Antibody Fv designs against a DUF1934 family protein

The target is a DUF1934 family protein from Erysipelotrichaceae: MTPFIVLKDLTNDEVVYEGEGTIRTQGGLQVIEFGGKDGAFRYSFDDRHCEITSRQEVTVHLNVGLDPVSHGWIDTPYGRIDVETFTKKYEIQNNVVEVAYTLSLHGNEQLFHFKLEIQEKE

The starting Fv, numbered sequentially along each chain: VH: QVQLVQSGSELKKPGASVKVSCKASGYTFTKHGMNWVRQAPGQGLEWMGWIDTKTGKPTYAQGFTGRFVFSLDTSVSTAYLQISSLKAEDTAVYYCARQAEIPLDKLFSIHVMDVWGQGTTVTVSS VL: DIQMTQSPSTLSASVGDRVTITCRASQSYSLLLAWYQQKPGKAPKLLIYKLNTLQSGVPSRFSGSGSGTEFTLTISSLQPDDFATYYCQQDLFYSFTFGQGTKLEIK

Modelled complex:
């Protein structure tokens, strides 16, 4: 199966990925990987929780979902940066996963809002 | 060429107000936040806060949440710093500095101040 | 709440010397570290970001390094144009913290 994946950054109003990906079920979770030959993005989720991994110059690992307070981290060549996550929106509808959350470090926040659309066209 | 040009030096008495302008050119103004940095005579750099030029939302560093107001006029690509109820200790050079985003991942960026204005000297004397 | 402490406060050196300026952070976020150069009467300039990446136009005699909570700026062969004050800075999600500065005086 070769679904088409669109990831949009709704904060900056831009498409951050558009192309093929993979979808599988693993231990009751949907796992979507996309963003190149090494699977630069991974969403592992059910109706209550989503683990997001993104791997580029650094690796970002986030926990978001209906339980709004959680933990994330950024793995860098120089060590790990631990962050807190606070989920503001977690919605799954019609092959769309929409997540809004903040990352917090030392009381300073960044807001993120992404929309992952899965087009299963065969 | 990316450039920040600030308004000229100001000489003020205690209790007065001042509004420093920072006009940007050579880039899309709303794609970069604007920082304000203070440097008192003989002292180091002190970050005052920033304003999100897309939303107009200011964030102030601790100690700058009262008499200091950041604002924008996006129609002329200009950021403003207003200081009210001036005190002698407000005597400093005030810089605007463009915030540049350096993405390390689609979900994580770092930020630097890559372009600076020339500075505006505000002198507060009795 | 992050504190950045530079040493020395003032450094005197001769043209051609290897110069090292140290910055210590109360918490370690190496990838978030930048260095700025400020010449007398001028605005600061970004010199190094991401710990060790040179900004465009910065001479290769400048380098950055560090591990743990200690970071260094090195000038491999000091030039007359390098007379300036140097600041380290850490980005904490749009909250910037500067070191107090190191003044480099050329003999």
């Amino acid at each position: 199966m070769t679904p088409f994946i669109v990831l949009k950054d709704l904060t900056n109003d831009e498409v951050v990925y558009e192309g093929e990906g993979t979808i599988r079920t693993q231990g009751g979770l949907q796992v979507i990987e996309f963003g190149g030959k090494d699977g630069a993005f991974r969403y592992s989720f059910d109706d209550r929780h989503c683990e997001i991994t993104s791997r580029q110059e650094v690796t970002v690992h986030l926990n978001v979902g209906l339980d709004p307070v959680s933990h994330g981290w950024i793995d860098t060549p120089y060590g790990r940066i631990d962050v807190e996550t606070f989920t503001k929106k977690y919605e799954i509808q019609n092959n769309v996963v929409e997540v809004a959350y903040t990352l917090s470090l030392h009381g300073n926040e960044q807001l993120f809002h992404f929309k992952l659309e899965i087009q299963e066209k065969e | 060429q990316v450039q920040l040009v600030q308004s000229g030096s100001e000489l003020k008495k205690p209790g007065a107000s001042v509004k420093v302008s920072c006009k940007a050119s050579g880039y899309t103004f709303t794609k970069h936040g604007m920082n304000w940095v203070r440097q008192a005579p003989g002292q180091g750099l002190e970050w005052m806060g920033w304003i999100d030029t897309k939303t107009g939302k200011p964030t102030y560093a601790q100690g700058f949440t009262g008499r200091f107001v950041f604002s924008l006029d996006t129609s002329v690509s200009t950021a403003y710093l207003q200081i009210s109820s001036l005190k002698a200790e407000d005597t400093a050079v005030y810089y605007c500095a463009r915030q540049a985003e350096i993405p390390l991942d689609k979900l994580f960026s770092i930020h630097v101040m890559d372009v600076w204005g020339q500075g505006t000297t505000v002198t507060v004397s009795s | 709440d992050i504190q950045m402490t530079q040493s020395p406060s003032t450094l005197s050196a001769s043209v051609g010397d290897r110069v090292t300026i140290t910055c210590r952070a109360s918490q370690s976020y190496s990838l978030l570290l930048a260095w700025y150069q400020q010449k007398p009467g001028k605005a600061p300039k970004l010199l190094i970001y991401k710990l060790n990446t040179l900004q465009s136009g910065v001479p290769s005699r400048f380098s950055g390094s560090g591990s743990g909570t200690e970071f260094t700026l090195t000038i491999s062969s000091l030039q007359p144009d390098d007379f300036a004050t140097y600041y380290c800075q850490q980005d904490l999600f749009y909250s910037f913290t500067f070191g107090q500065g190191t003044k480099l005086e050329i003999k």

All structures and binding outcomes here are computed predictions, not measurements.

The first design combines VH D105E in CDR-H3 with VL F93S in CDR-L3, and the predicted effect is strongly negative. Originally, VH D105 hydrogen bonds to target S54 and the backbone of Q56, while VL F93 rests against target V83, L103, S104, L105, N108 and Q110. The new complex cannot be placed reliably, so the separate costs of lengthening the acid and removing the ring are unknown.

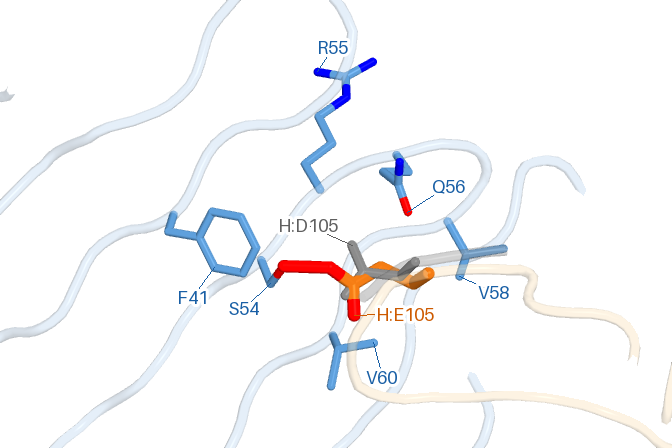
VH D105E near target S54, R55 and Q56, with the old side chain gray, the new one orange and target residues blue. Only one of the repeated predictions is pictured each time, with dashes for its possible hydrogen bonds; the text follows the consensus of the predictions, so the two can differ.

Pairing VH H111Y in CDR-H3 with VL L31A in CDR-L1 is computed to be unfavorable. Histidine and tyrosine both merely graze target Q110. VL L31 lies against target T76 and Y78, whereas the shorter alanine keeps only Y78, a plausible source of the loss.

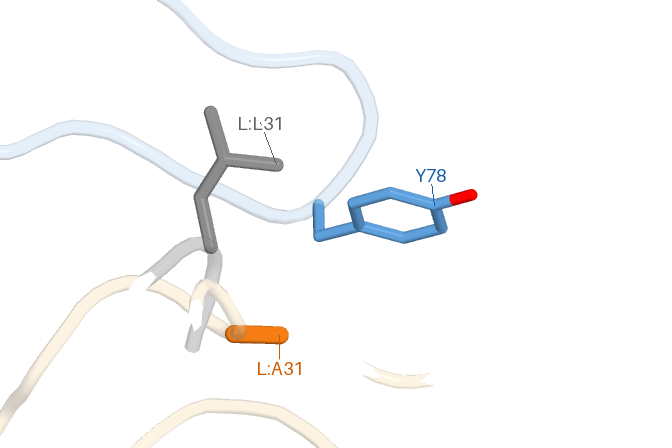
VL L31A beside target Y78, with the old binder overlaid on the new pose.

For VL L31T alone, the predicted effect is negative. Threonine also keeps target Y78 and loses T76. VH F108 picks up target I81, but VL F93 and S95 lose their packing with target Q110 and N108, respectively. Leucine's reach and nonpolar shape seem to suit this target loop better.

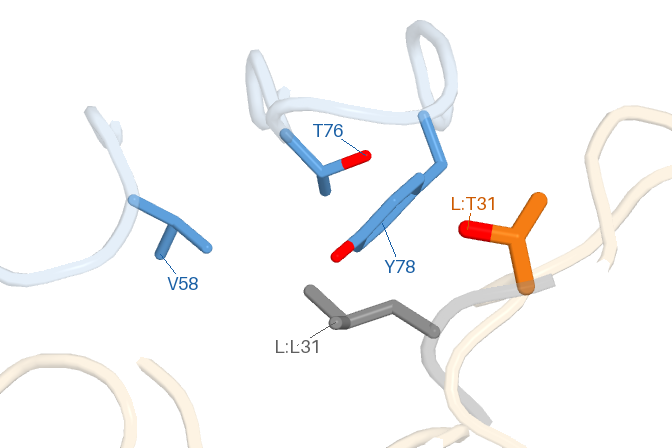
VL L31T with target V58, T76 and Y78.

VH L107F in CDR-H3 together with VL L92G in CDR-L3 is computed to be neutral. Phenylalanine keeps the leucine's contacts with target S54, V60 and F114 and extends to L7, F41, I52 and L62. Glycine retains the backbone hydrogen bond to target N108, which needs no side chain. Meanwhile, VL F93 loses target V83 and VL S95 loses target N108, so gains and losses may cancel.

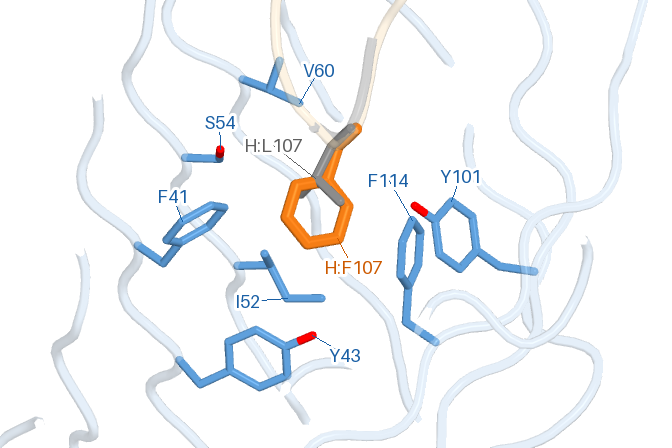
VH L107F among target F41, I52, S54, V60 and F114.

Shrinking that residue with VH L107A has a negative predicted effect. The leucine's packing gives way to glancing contacts with target V60, Y101, L103, F112 and F114. A methyl group probably leaves this largely hydrophobic pocket underfilled.

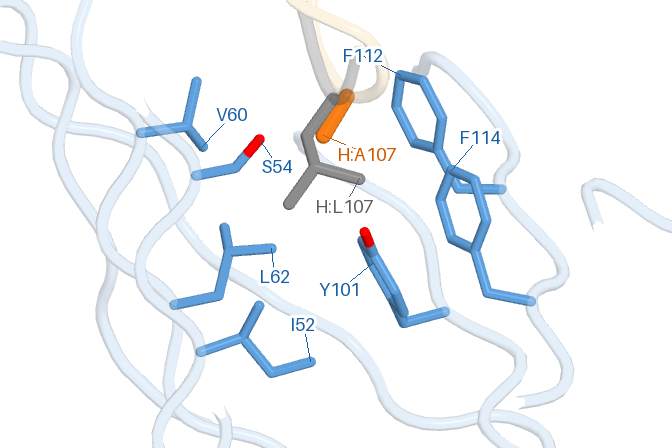
VH L107A near target V60, Y101, F112 and F114.

VL Y94K, in CDR-L3, is computed to be favorable, and this becomes the best design so far. The tyrosine lay against target Q110, while the lysine has no lasting target contact. Nearby, VL L92 gains contact with target H106. Removing the ring may let the loop settle differently, but the contacts do not clearly explain the gain.

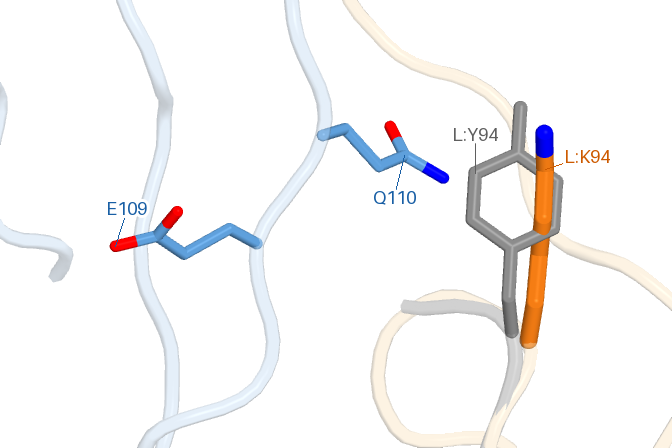
VL Y94K near target E109 and Q110.

On that background, the predicted effect of VL L92I is neutral, and it is not kept. Both isomers touch target L105 and make the backbone hydrogen bond to N108. Isoleucine trades packing on target H106 for packing on N108, apparently an even exchange.

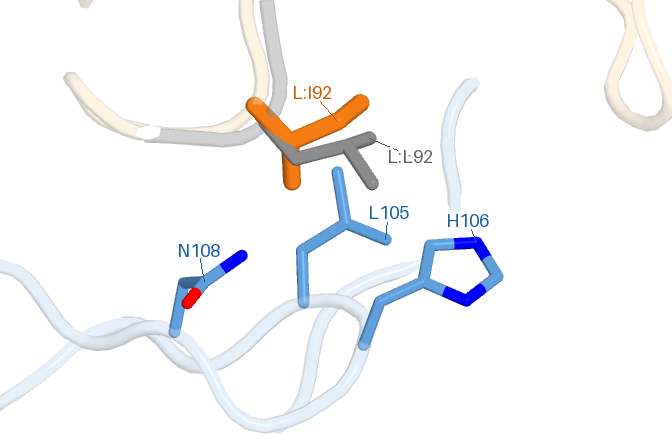
VL L92I beside target L105, H106 and N108.

The combination of VH H111L and VL L31H is computed to be strongly unfavorable. VH L111 gives up the faint contact with target Q110, and VL H31 touches target Y78 and G79 instead of T76 and Y78. VL Y29 loses target I81 and its hydrogen bond to H106, and VL S30 loses target Y78. This disturbance across CDR-L1 may outweigh a new hydrogen bond from VH K54 to the target T11 backbone.

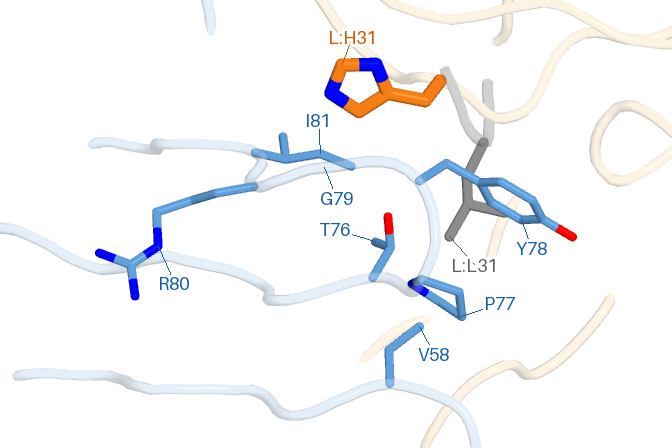
VL L31H near target T76, Y78, G79 and I81.

With VH P103Q in CDR-H3 and VL S30P in CDR-L1, the predicted effect is positive, and both join VL Y94K in the best design so far. Glutamine brushes target Q56, where the proline had no stable contact, and VL P30 sits against target Y78 as serine did. The contacts explain little. Proline restricts the backbone, so freeing one loop or stiffening the other could matter, but neither replacement is tested alone.

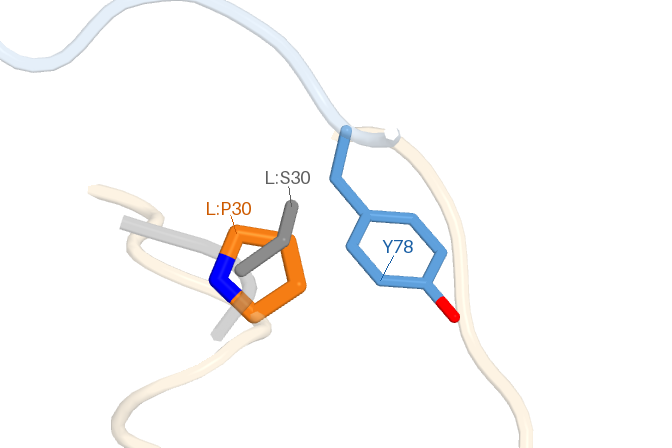
VL S30P against target Y78.

VH K54S in CDR-H2 plus VH F108K in CDR-H3 has a strongly negative predicted effect. Serine loses the lysine's hydrogen bond to the target T11 backbone. VH K108 still touches target I74, but puts a charged side chain where an aromatic ring met a nonpolar surface. VH L104 also loses its backbone hydrogen bond to target V58. Either replacement could be responsible.

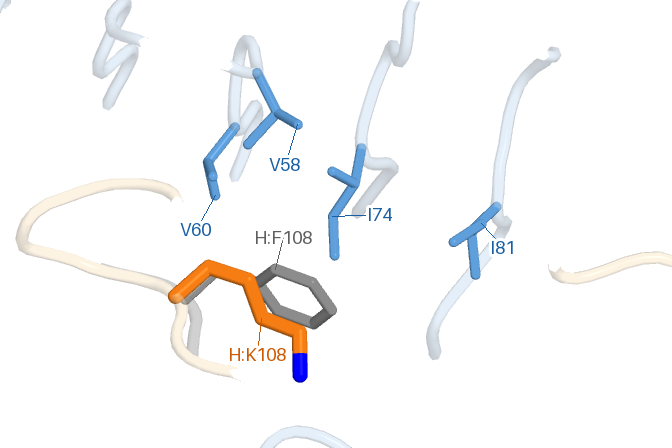
VH F108K near target V58, V60, I74 and I81.

The single replacement VL F93L is computed to be neutral and is not carried forward. Leucine keeps target L103, S104, L105, N108 and E109 but lets go of V83 and Q110, while VH F108 gains target L103. A sizable hydrophobic side chain seems sufficient here, aromatic or not.

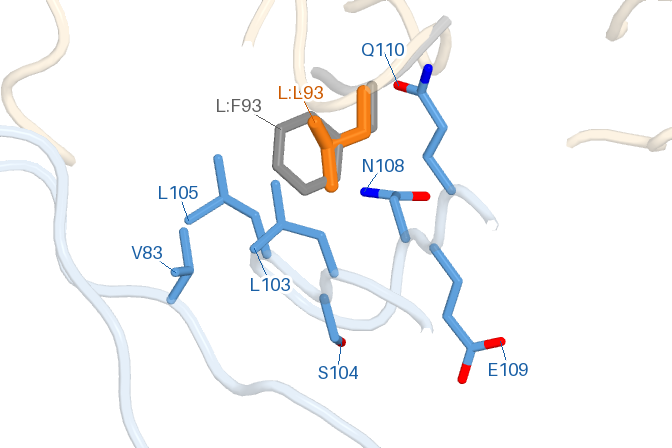
VL F93L with target V83, L103, L105, N108 and Q110.

When VL Y29K in CDR-L1 is combined with VL F93S, the predicted effect is strongly negative. The tyrosine packed against target I81, L105 and H106 and hydrogen bonded to H106, which lysine only skims. Serine exchanges the phenylalanine's broad packing for a backbone hydrogen bond to target N108. VL L31 also loses target T76 and Y78, and VH L104 its backbone bond to target V58. New contacts from VH F108 and VL P30 apparently cannot make up for this.

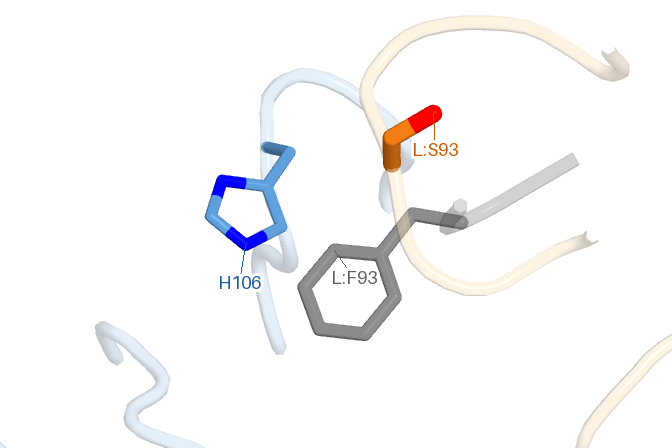
VL F93S and target H106, with the old binder overlaid on the new pose.

VH Q103W with VH L104E, both in CDR-H3, is computed to be highly unfavorable. Tryptophan gains packing on target E57 and V58, but glutamate loses the leucine's backbone hydrogen bonds to both and only grazes Q56. VH D105 also loses its bond to the target Q56 backbone, although VH K106 gains a salt bridge to target E14. Tryptophan's bulk, or repulsion between the glutamate and target E57, may displace the loop.

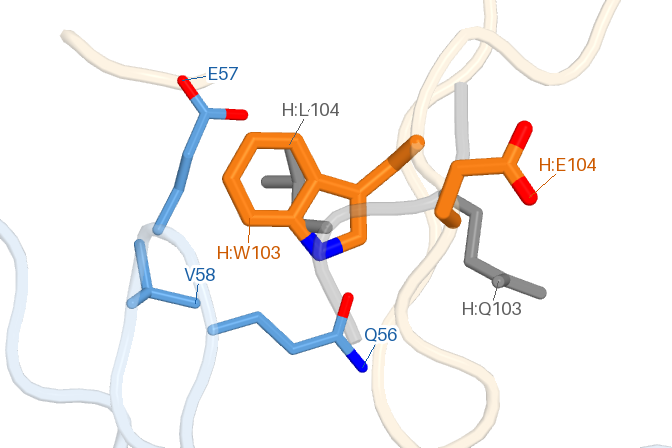
VH Q103W and L104E near target Q56, E57 and V58, with the old binder overlaid on the new pose.

For VH L107N with VL L92I, the predicted effect is positive, and both enter the best design so far. Asparagine keeps target V60, trades F114 for L62, and hydrogen bonds to S54 and Y101, whose hydroxyls offer an amide partners in an otherwise greasy pocket. VL I92 keeps target L105 and H106 and adds packing and a backbone hydrogen bond to N108. VH D105 gains a bond to the target R55 backbone. Since VL L92I alone was neutral, asparagine is the likelier contributor, though that test used an earlier background.

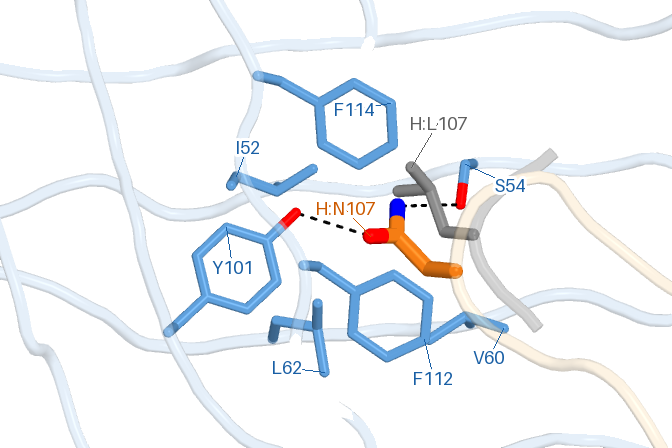
VH L107N among target S54, V60, L62 and Y101.

Enlarging two CDR-L1 residues with VL Y29W and VL L31F is computed to be unfavorable. Tryptophan keeps target I81 and L105 but loses the tyrosine's packing and hydrogen bond with H106. Phenylalanine keeps target Y78 and loses T76, like every other replacement of VL L31. VL Q27 also loses target H106, and VL I92 its backbone bond to target N108. Fit appears to matter more than size here.

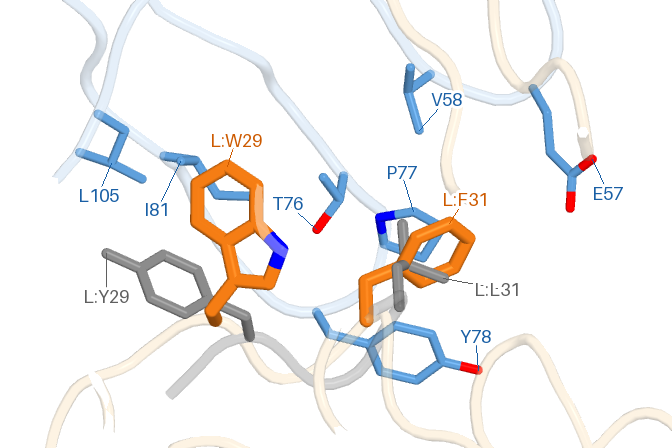
VL Y29W and L31F near target T76, Y78, I81 and L105.

VH N107W alongside VL K50H in CDR-L2 has a large negative predicted effect. Tryptophan reaches target L7, F41, Y43, I52 and F114 but gives up the hydrogen bonds to S54 and Y101. The shorter, mostly uncharged histidine loses the lysine's salt bridge to target E57. VH L104 and D105 lose bonds to the backbones of target V58 and R55, respectively. Crowding in the pocket, the missing charge, or both could account for the result.

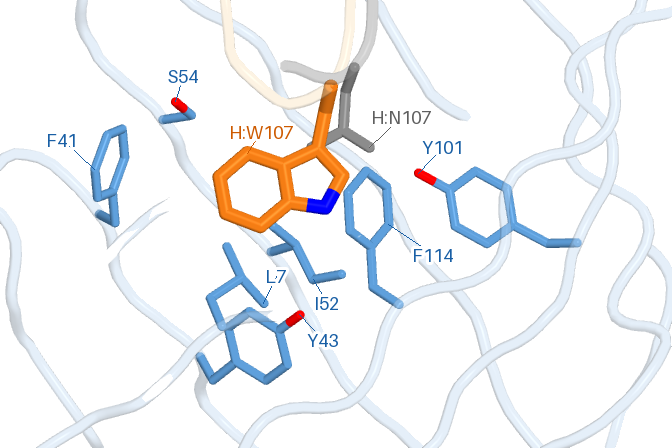
VH N107W among target F41, Y43, I52, S54 and F114.

The best design overall carries VH P103Q and L107N with VL S30P, L92I and Y94K. Its interface is confidently modelled, and it is computed to be much more favorable than the start.

Its sequence is: VH: QVQLVQSGSELKKPGASVKVSCKASGYTFTKHGMNWVRQAPGQGLEWMGWIDTKTGKPTYAQGFTGRFVFSLDTSVSTAYLQISSLKAEDTAVYYCARQAEIQLDKNFSIHVMDVWGQGTTVTVSS VL: DIQMTQSPSTLSASVGDRVTITCRASQSYPLLLAWYQQKPGKAPKLLIYKLNTLQSGVPSRFSGSGSGTEFTLTISSLQPDDFATYYCQQDIFKSFTFGQGTKLEIK

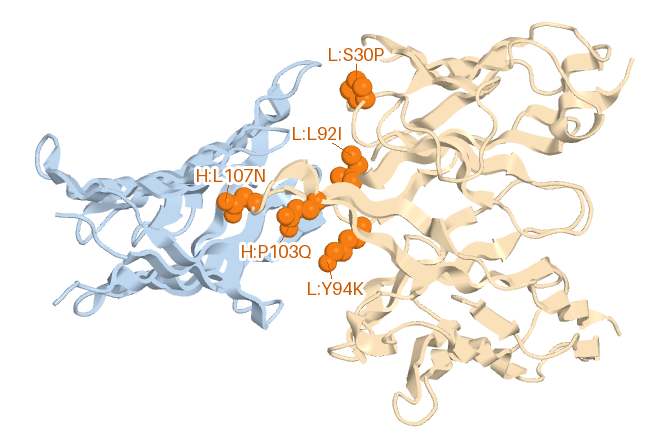
The final complex, with the target pale blue, the binder pale orange and side chains that differ from the start as orange spheres.

For this target, the predictions favor a CDR-H3 that hydrogen bonds along target S54 to V58, with leucine at VH 104 and aspartate at VH 105. At VH 107 they favor an amide that reaches target S54 and Y101, while leucine and apparently phenylalanine are workable and alanine seems too small. The best design also keeps VH F108 on target I74, VH K54 at the target T11 backbone and VL K50 at target E57, though none is tested alone.

On the VL side, the predictions favor tyrosine at 29 for target I81, L105 and H106, leucine at 31 for target T76 and Y78, and phenylalanine or leucine at 93 for the target surface around L103 and L105. Leucine or isoleucine serves at VL 92, and lysine is preferred to tyrosine at VL 94. They argue against replacing VL L31, putting small or charged residues on the hydrophobic patches, and adding bulk at the expense of hydrogen bonds.